Q: How can a nanobody grip a surface where greasy side chains sit among charged ones? The target is the [ribosomal protein bS18]-alanine N-acetyltransferase from Idiomarina, possibly a single domain of it.

Target sequence: MKTVSTEDTKIENFEPGKPEFEVENKAHSHPWSWTVFSQSVGEHYRCRRLTQGSQVIGFTICQRVADELTLHNIAVDPAFQGRGYGNKLMQDLLDYASDHQYVVFLEVRVSNSAAIRLYEQNGFDTVGRRLNYYPLDGGREDALVMRWSRQQD

Starting nanobody: EVQLVESGGRLVRTGGSLRLSCAASGFVDSIGTMGWFRQAPGKEREVVAAIRLFLDTTTHASFVKGRFTISRDNAKNTVYLQMNSLKPEDTAVYYCAADKSLVGIKRDTVDYWGQGTQVTVSS

The two are predicted to dock like this:
């Protein structure tokens, strides 16, 4: 049985800074550079962080492209993984997308089983697979393209 | 390297129509998404419409929904922007853009830009 305390957590807008960058670097096998991370600012970006007190637990970075959203990055600090925080961040994004009737797209390494599982559990479907898309030590790795849309009644 | 060449921009009257073309050449197999941006005087470039070449799906900015349609001709590596019901506020330089992303074009990290084509809508 999994026990998760959400009473002292909050999700809020943020501008990319060093605390979130540190989480990104710890969480991903192929992390972003500071330059790429810090440039995720501006009118079309939606950057949300999950905190417990002053501690950054995780975040999403999403961009509106025309009338759709692209989820560029989702991360949870490894010390806090396995406690439902990824799902909490995902629900924050999908509630927003539902309220605006946005479709959400993402691309993900085929080897990232944890992220794929999180996306599938939240209603994303695989809609494409691009061979040899991502660089990898000693070769390349496929990408999945996944899509979410509001379920219609 | 990819080259993008736009054509079709001109002066039209309010309510008129115009079709822009963007031909891609070079290493076009690396492109995952193409789209159109515009930049009005004193404003930043903004996305107008995009097409995901791998998925063959499109998206359009809300301010042009129902008036502009992006499409493509795969045989010619060409994308089009059909612009109907033009308004003076559509006056801008229109830029073709291409990106390796499979899902969307990022304004700040677009891989290739065209030179732009001027569209002017008179009252």
């Amino acid at each position: 049985m999994k026990t998760v305390s959400t009473e002292d957590t909050k999700i809020e807008n943020f501008e990319p800074g060093k605390p979130e960058f540190e989480v990104e670097n710890k969480a991903h096998s192929h992390p972003w550079s500071w330059t790429v991370f810090s440039q995720s600012v501006g009118e079309h970006y939606r950057c949300r962080r999950l905190t417990q007190g002053s501690q950054v637990i995780g975040f999403t970075i999403c961009q509106r492209v025309a009338d759709e959203l692209t989820l560029h990055n989702i991360a949870v600090d490894p010390a806090f993984q396995g406690r439902g925080y990824g799902n909490k961040l995902m629900q924050d994004l999908l509630d927003y997308a539902s309220d605006h009737q946005y479709v959400v797209f993402l691309e993900v390494r085929v080897s990232n089983s944890a992220a794929i599982r999180l996306y599938e559990q939240n209603g994303f479907d695989t809609v494409g697979r691009r061979l040899n898309y991502y660089p990898l030590d000693g070769g390349r790795e496929d990408a999945l393209v996944m899509r979410w849309s509001r379920q219609q009644d | 390297e990819v080259q993008l060449v736009e054509s079709g921009g001109r002066l039209v009257r309010t309510g008129g129509s115009l079709r822009l073309s963007c031909a891609a050449s070079g290493f076009v197999d690396s492109i995952g998404t193409m789209g159109w941006f515009r930049q009005a005087p004193g404003k930043e470039r903004e996305v107008v419409a995009a097409i995901r070449l791998f998925l063959d799906t499109t998206t359009h900015a809300s301010f042009v929904k129902g008036r502009f349609t992006i499409s493509r001709d795969n045989a010619k590596n060409t994308v089009y922007l059909q612009m109907n019901s033009l308004k003076p506020e559509d006056t801008a330089v229109y830029y073709c853009a291409a990106d390796k992303s499979l899902v969307g074009i990022k304004r700040d990290t677009v891989d290739y830009w065209g030179q732009g084509t001027q569209v002017t809508v008179s009252s």

A: It has to cover the nonpolar patches while leaving the charges with partners or water. This site lies mostly on strands, where the target's F105, V127 and V145 mingle with E68, E107 and R130. The structures here are modelled, and every effect on binding comes from a computed interface score rather than an experiment. Residues are numbered sequentially along each chain, without an antibody numbering scheme.

Q: What happens with L102→W and K106→N together in CDR3?

A: This variant scores far below the start, which remains the incumbent. Binder L102 hydrogen-bonds through its backbone to target E107 and nestles against R130, Y133 and V145, while binder K106 rests on target H72. The edited nanobody cannot be placed reliably. Tryptophan may be too bulky, but the effects of the two edits cannot be separated.

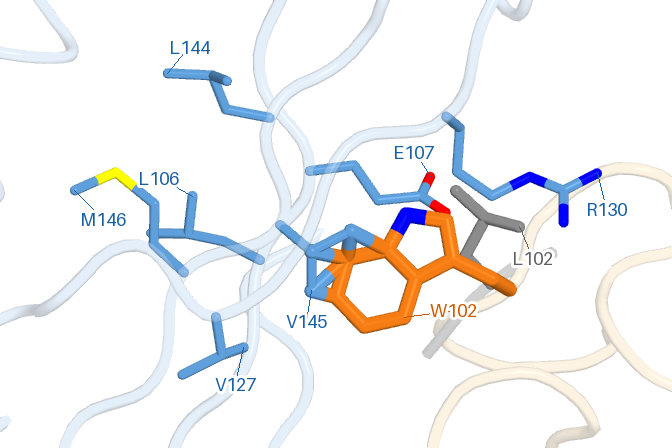
L102→W is shown with the old side chain gray, the new one orange, and target residues including E107, R130 and V145 blue. These views use one predicted model apiece and draw its polar contacts as dashes; the text follows the consensus of the predictions, so the two can differ.

Q: And L55→I, in CDR2?

A: It is predicted to strengthen binding, and the variant becomes the incumbent. Leucine lies against target F105, V127 and V145; isoleucine keeps F105 and V127. Branching nearer the backbone may suit this nonpolar patch, though the contacts alone do not explain the gain.

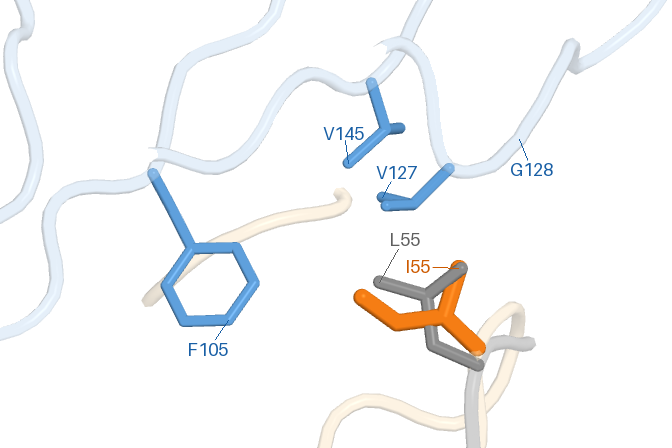
L55→I is shown beside target F105, V127, G128 and V145.

Q: What about its neighbor, with F54→K?

A: The variant is far inferior by the score, so F54 stays. The phenyl ring lies along target G128, R129 and R130, whereas lysine yields no dependable model of the complex. A positive charge beside two arginines is a plausible cause.

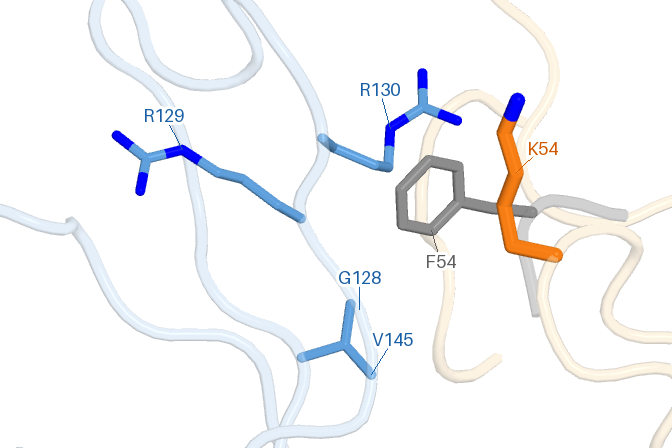
F54→K is shown with target G128, R129, R130 and V145.

Q: How does G104→T fare in CDR3?

A: It scores above the incumbent and is carried forward. Glycine only grazes target T70, while threonine settles against it, presumably filling space that glycine leaves empty. The gain comes even though binder V103 loses contact with target L106 and E107.

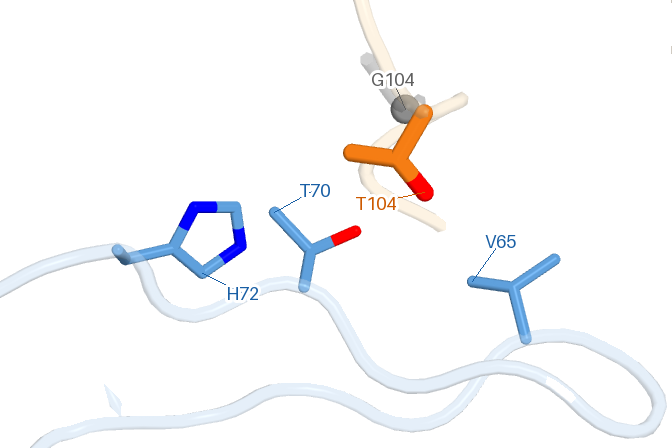
G104→T is shown near target V65, T70 and H72.

Q: Back at position 54, what does F54→L do?

A: This variant is predicted to bind more tightly and takes over as incumbent. Phenylalanine at this stage touches target R129 and R130; leucine reaches G128 as well. An uncharged side chain more flexible than the ring may fit better along the strand and the arginines' hydrocarbon stems.

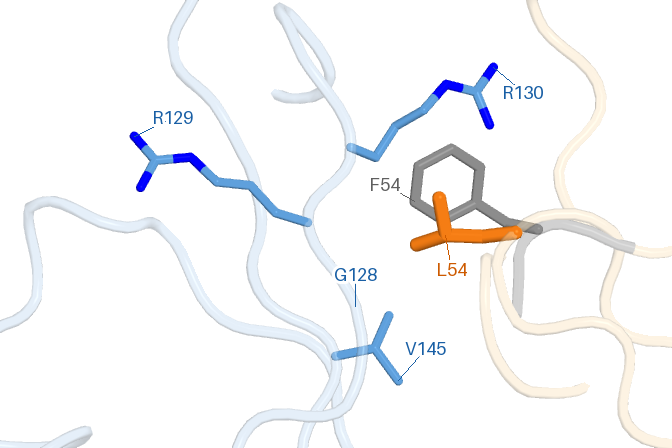
F54→L is shown with target G128, R129, R130 and V145.

Q: What is the effect of D29→L in CDR1?

A: Predicted binding is much weaker, and D29 is retained. Aspartate forms a hydrogen bond with target R130 that involves the backbone; with leucine, the nanobody's placement is uncertain. Aspartate may shape the loop for that bond or complement the arginine's charge.

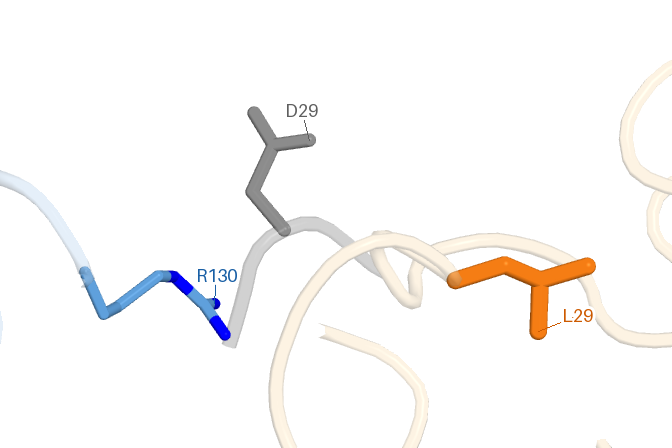
D29→L is shown near target R130, with the variant laid onto the earlier design's pose.

Q: Suppose I31→T in CDR1 is paired with S101→K in CDR3?

A: The pair scores far below the incumbent, and neither edit is kept. Binder I31 only brushes target R130, whereas binder S101 hydrogen-bonds to target E107. No trustworthy pose emerges for the variant. The serine looks more important, but this pairing cannot establish that.

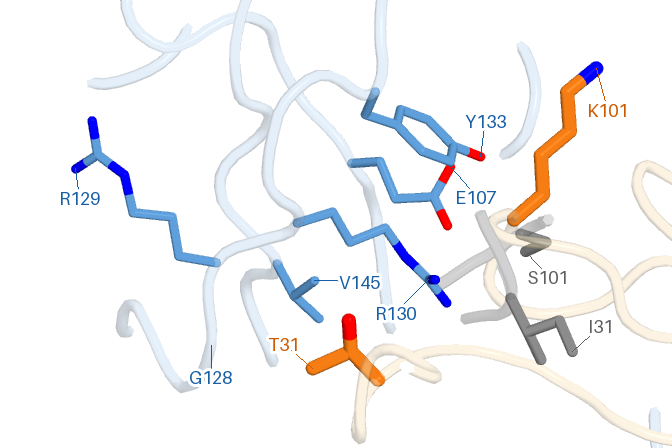
S101→K and I31→T are shown with target residues including E107, R130 and Y133.

Q: And S101→K alone?

A: It too is far inferior by the score, so S101 stays. Again the complex cannot be modelled with confidence, showing that this edit suffices for the loss, while I31→T remains untested alone. Lysine might seem a natural partner for target E107, but it is probably too long for the space where serine makes its hydrogen bond.

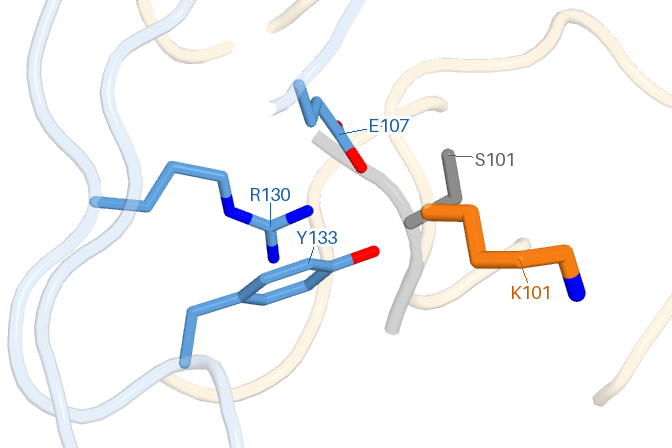
S101→K is shown with target E107, R130 and Y133.

Q: What comes of T104→K?

A: It is predicted to weaken binding, and threonine remains. Lysine keeps the contact with target T70 and extends to H72, and binder I55 and V103 gain packing. However, hydrogen bonds from binder T59, K100 and S101 to target E68, Y133 and E107, respectively, disappear. The longer side chain seems to shift the interface, at a cost the extra packing does not repay.

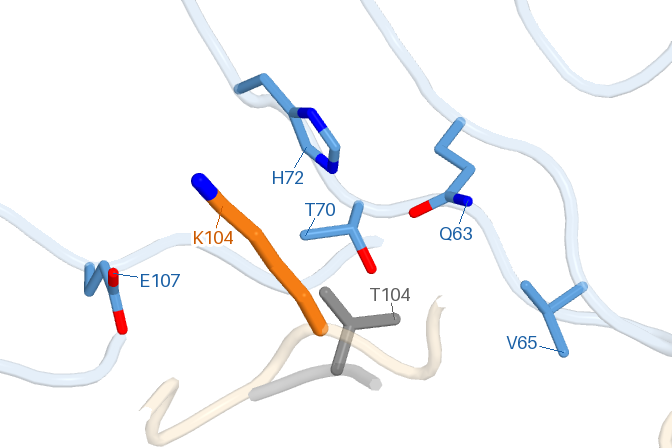
T104→K is shown among target Q63, V65, T70, H72 and E107.

Q: How about K100→L, also in CDR3?

A: That variant scores below the incumbent and is set aside. Both residues make the backbone hydrogen bond to target Y133, and binder V103 even regains contact with target E107. The contacts leave this loss unexplained.

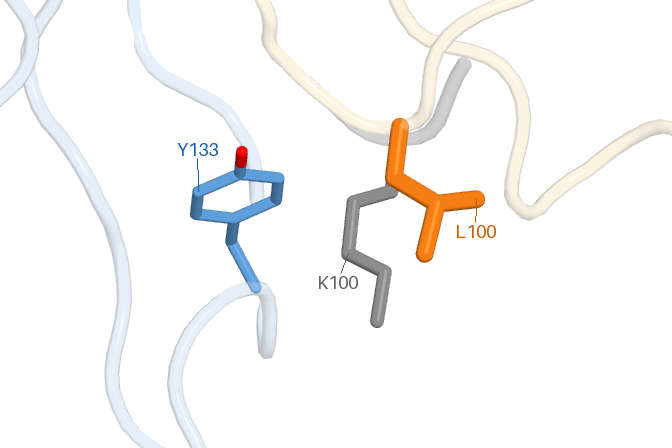
K100→L is shown beside target Y133.

Q: What if L53→F in CDR2 comes with K106→G in CDR3?

A: The combination is superior by the score, and both edits enter the incumbent. Neither residue at 53 touches the target consistently. Binder K106, which by now hydrogen-bonds to target Y45 and leans on Q63, gives way to a glycine that just skims Q63 and V65. Meanwhile binder T104 gains a hydrogen bond to target T70. CDR3 may settle differently without the lysine, but neither edit can take the credit alone.

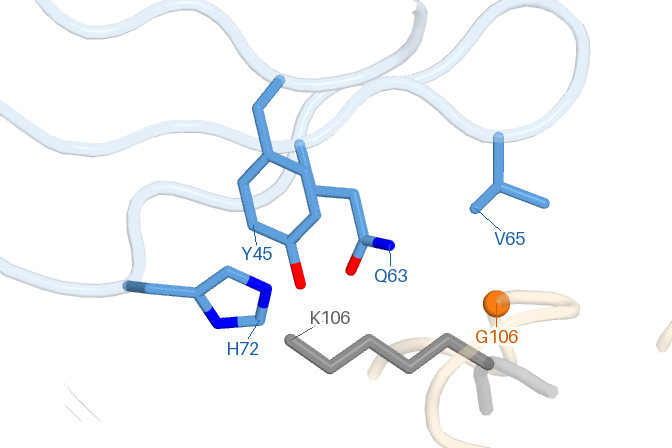
K106→G is shown with target Y45, Q63, V65 and H72.

Q: From there, what does G106→A do?

A: Binding is predicted to tighten, making this the new incumbent. Alanine, like glycine, makes only glancing contact with target Q63 and V65, and the hydrogen bond from binder T104 to target T70 is lost. The contacts offer no clear reason for the gain; alanine may help by limiting the loop's flexibility.

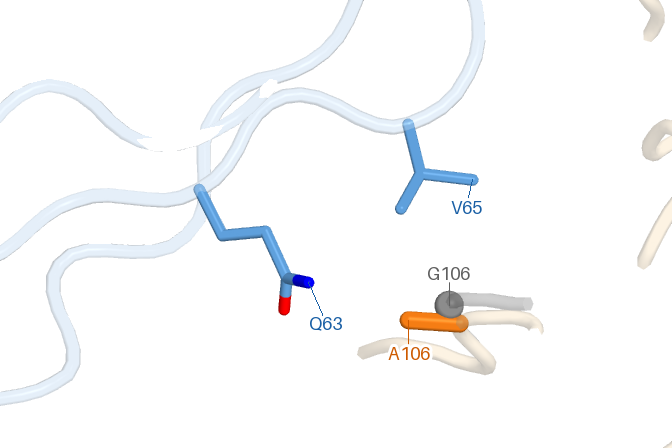
G106→A is shown near target Q63 and V65.

Q: And S30→G, in CDR1?

A: The score is about the same, and the incumbent keeps S30. Either residue scarcely reaches target R130, which suggests that the serine side chain adds little to the interface.

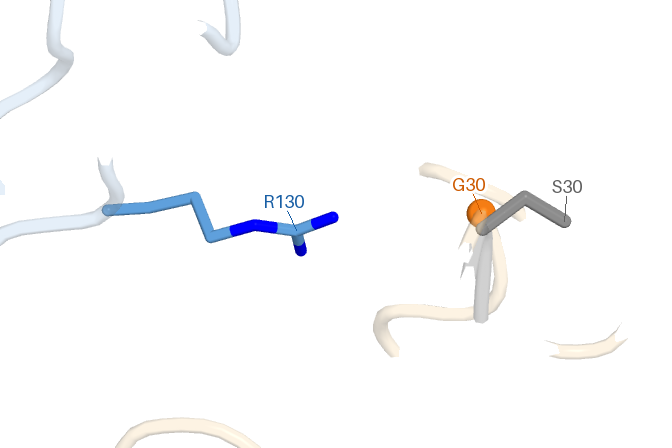
S30→G is shown beside target R130.

Q: How does T104→S compare?

A: It scores roughly level with the incumbent, so T104 stays. Threonine sits against target T70, while serine hydrogen-bonds to it. Since glycine and lysine each score below threonine, a small hydroxyl-bearing side chain appears to suit this spot, through either kind of contact.

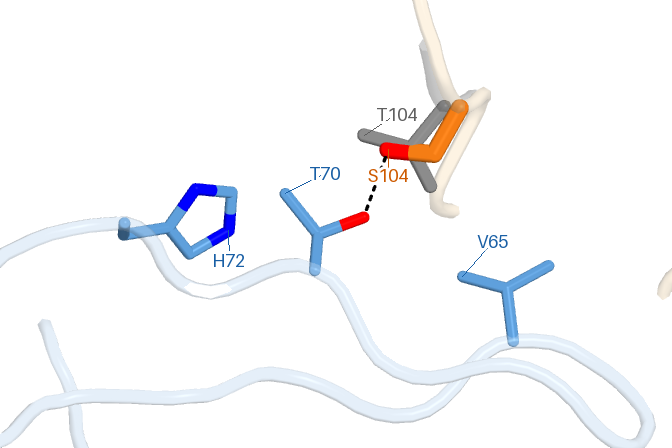
T104→S is shown with target V65, T70 and H72.

Q: What happens with L102→V?

A: The variant is predicted to bind more weakly, and leucine is kept. Valine preserves the backbone hydrogen bond to target E107 and the packing against E107, R130, Y133 and V145, and adds a backbone bond to Y133. Yet binder T59 and K100 lose their hydrogen bonds to target E68 and Y133. Perhaps the shorter side chain holds its contacts only by moving the nanobody. Leucine may be the best-fitting size, although tryptophan appears only alongside another edit.

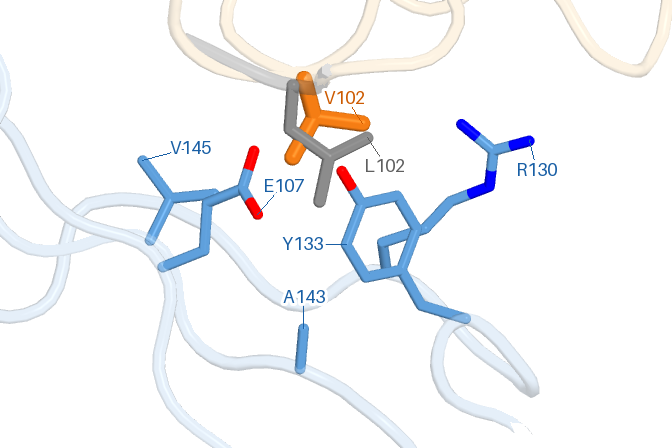
L102→V is shown among target E107, R130, Y133, A143 and V145.

Q: Which design is best overall?

A: The incumbent carrying L53→F, F54→L, L55→I, G104→T and K106→A, the last by way of glycine. It scores far above the start, and its interface is predicted with confidence.

Its sequence is: EVQLVESGGRLVRTGGSLRLSCAASGFVDSIGTMGWFRQAPGKEREVVAAIRFLIDTTTHASFVKGRFTISRDNAKNTVYLQMNSLKPEDTAVYYCAADKSLVTIARDTVDYWGQGTQVTVSS

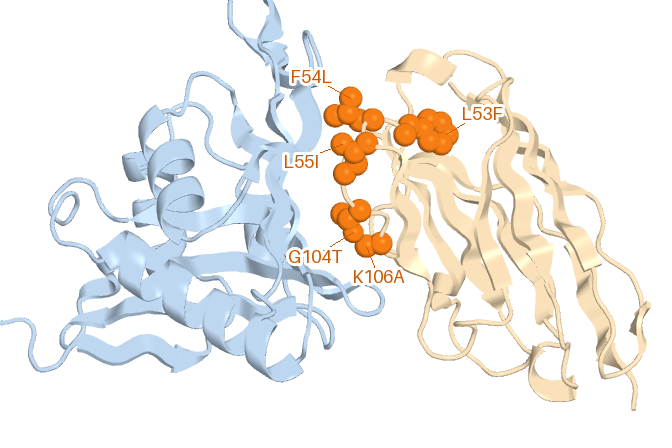
The whole final complex is shown with the target pale blue, the binder pale orange, and side chains that differ from the start as orange spheres.

Q: What, then, does this target want from a binder?

A: The predictions favor medium-sized aliphatic side chains across the strands. In CDR2, binder L54 covers target G128 through R130 and V145, and binder I55 meets target V127. In CDR3, binder L102 and V103 share target E107 and V145, with the leucine also reaching R130 and Y133 and the valine reaching F105. Framework V47 adds contact with target V65.

Polar contacts complete the modelled interface: binder D29 with target R130, binder S101 with target E107, binder K100 through a backbone bond with target Y133, and binder R52 and T59 with target E68, by a salt bridge and a hydrogen bond. The roles of V47, R52, T59 and V103 rest on the structure alone, since no variant changes them. Small residues are favored further along CDR3, with threonine or serine at 104 and alanine at 106.

The predictions disfavor lysine at binder positions 54, 101 and 104, leucine at 29 and 100, and valine at 102, with tryptophan there also suspect. They suggest caution wherever a new local contact costs hydrogen bonds elsewhere in the interface.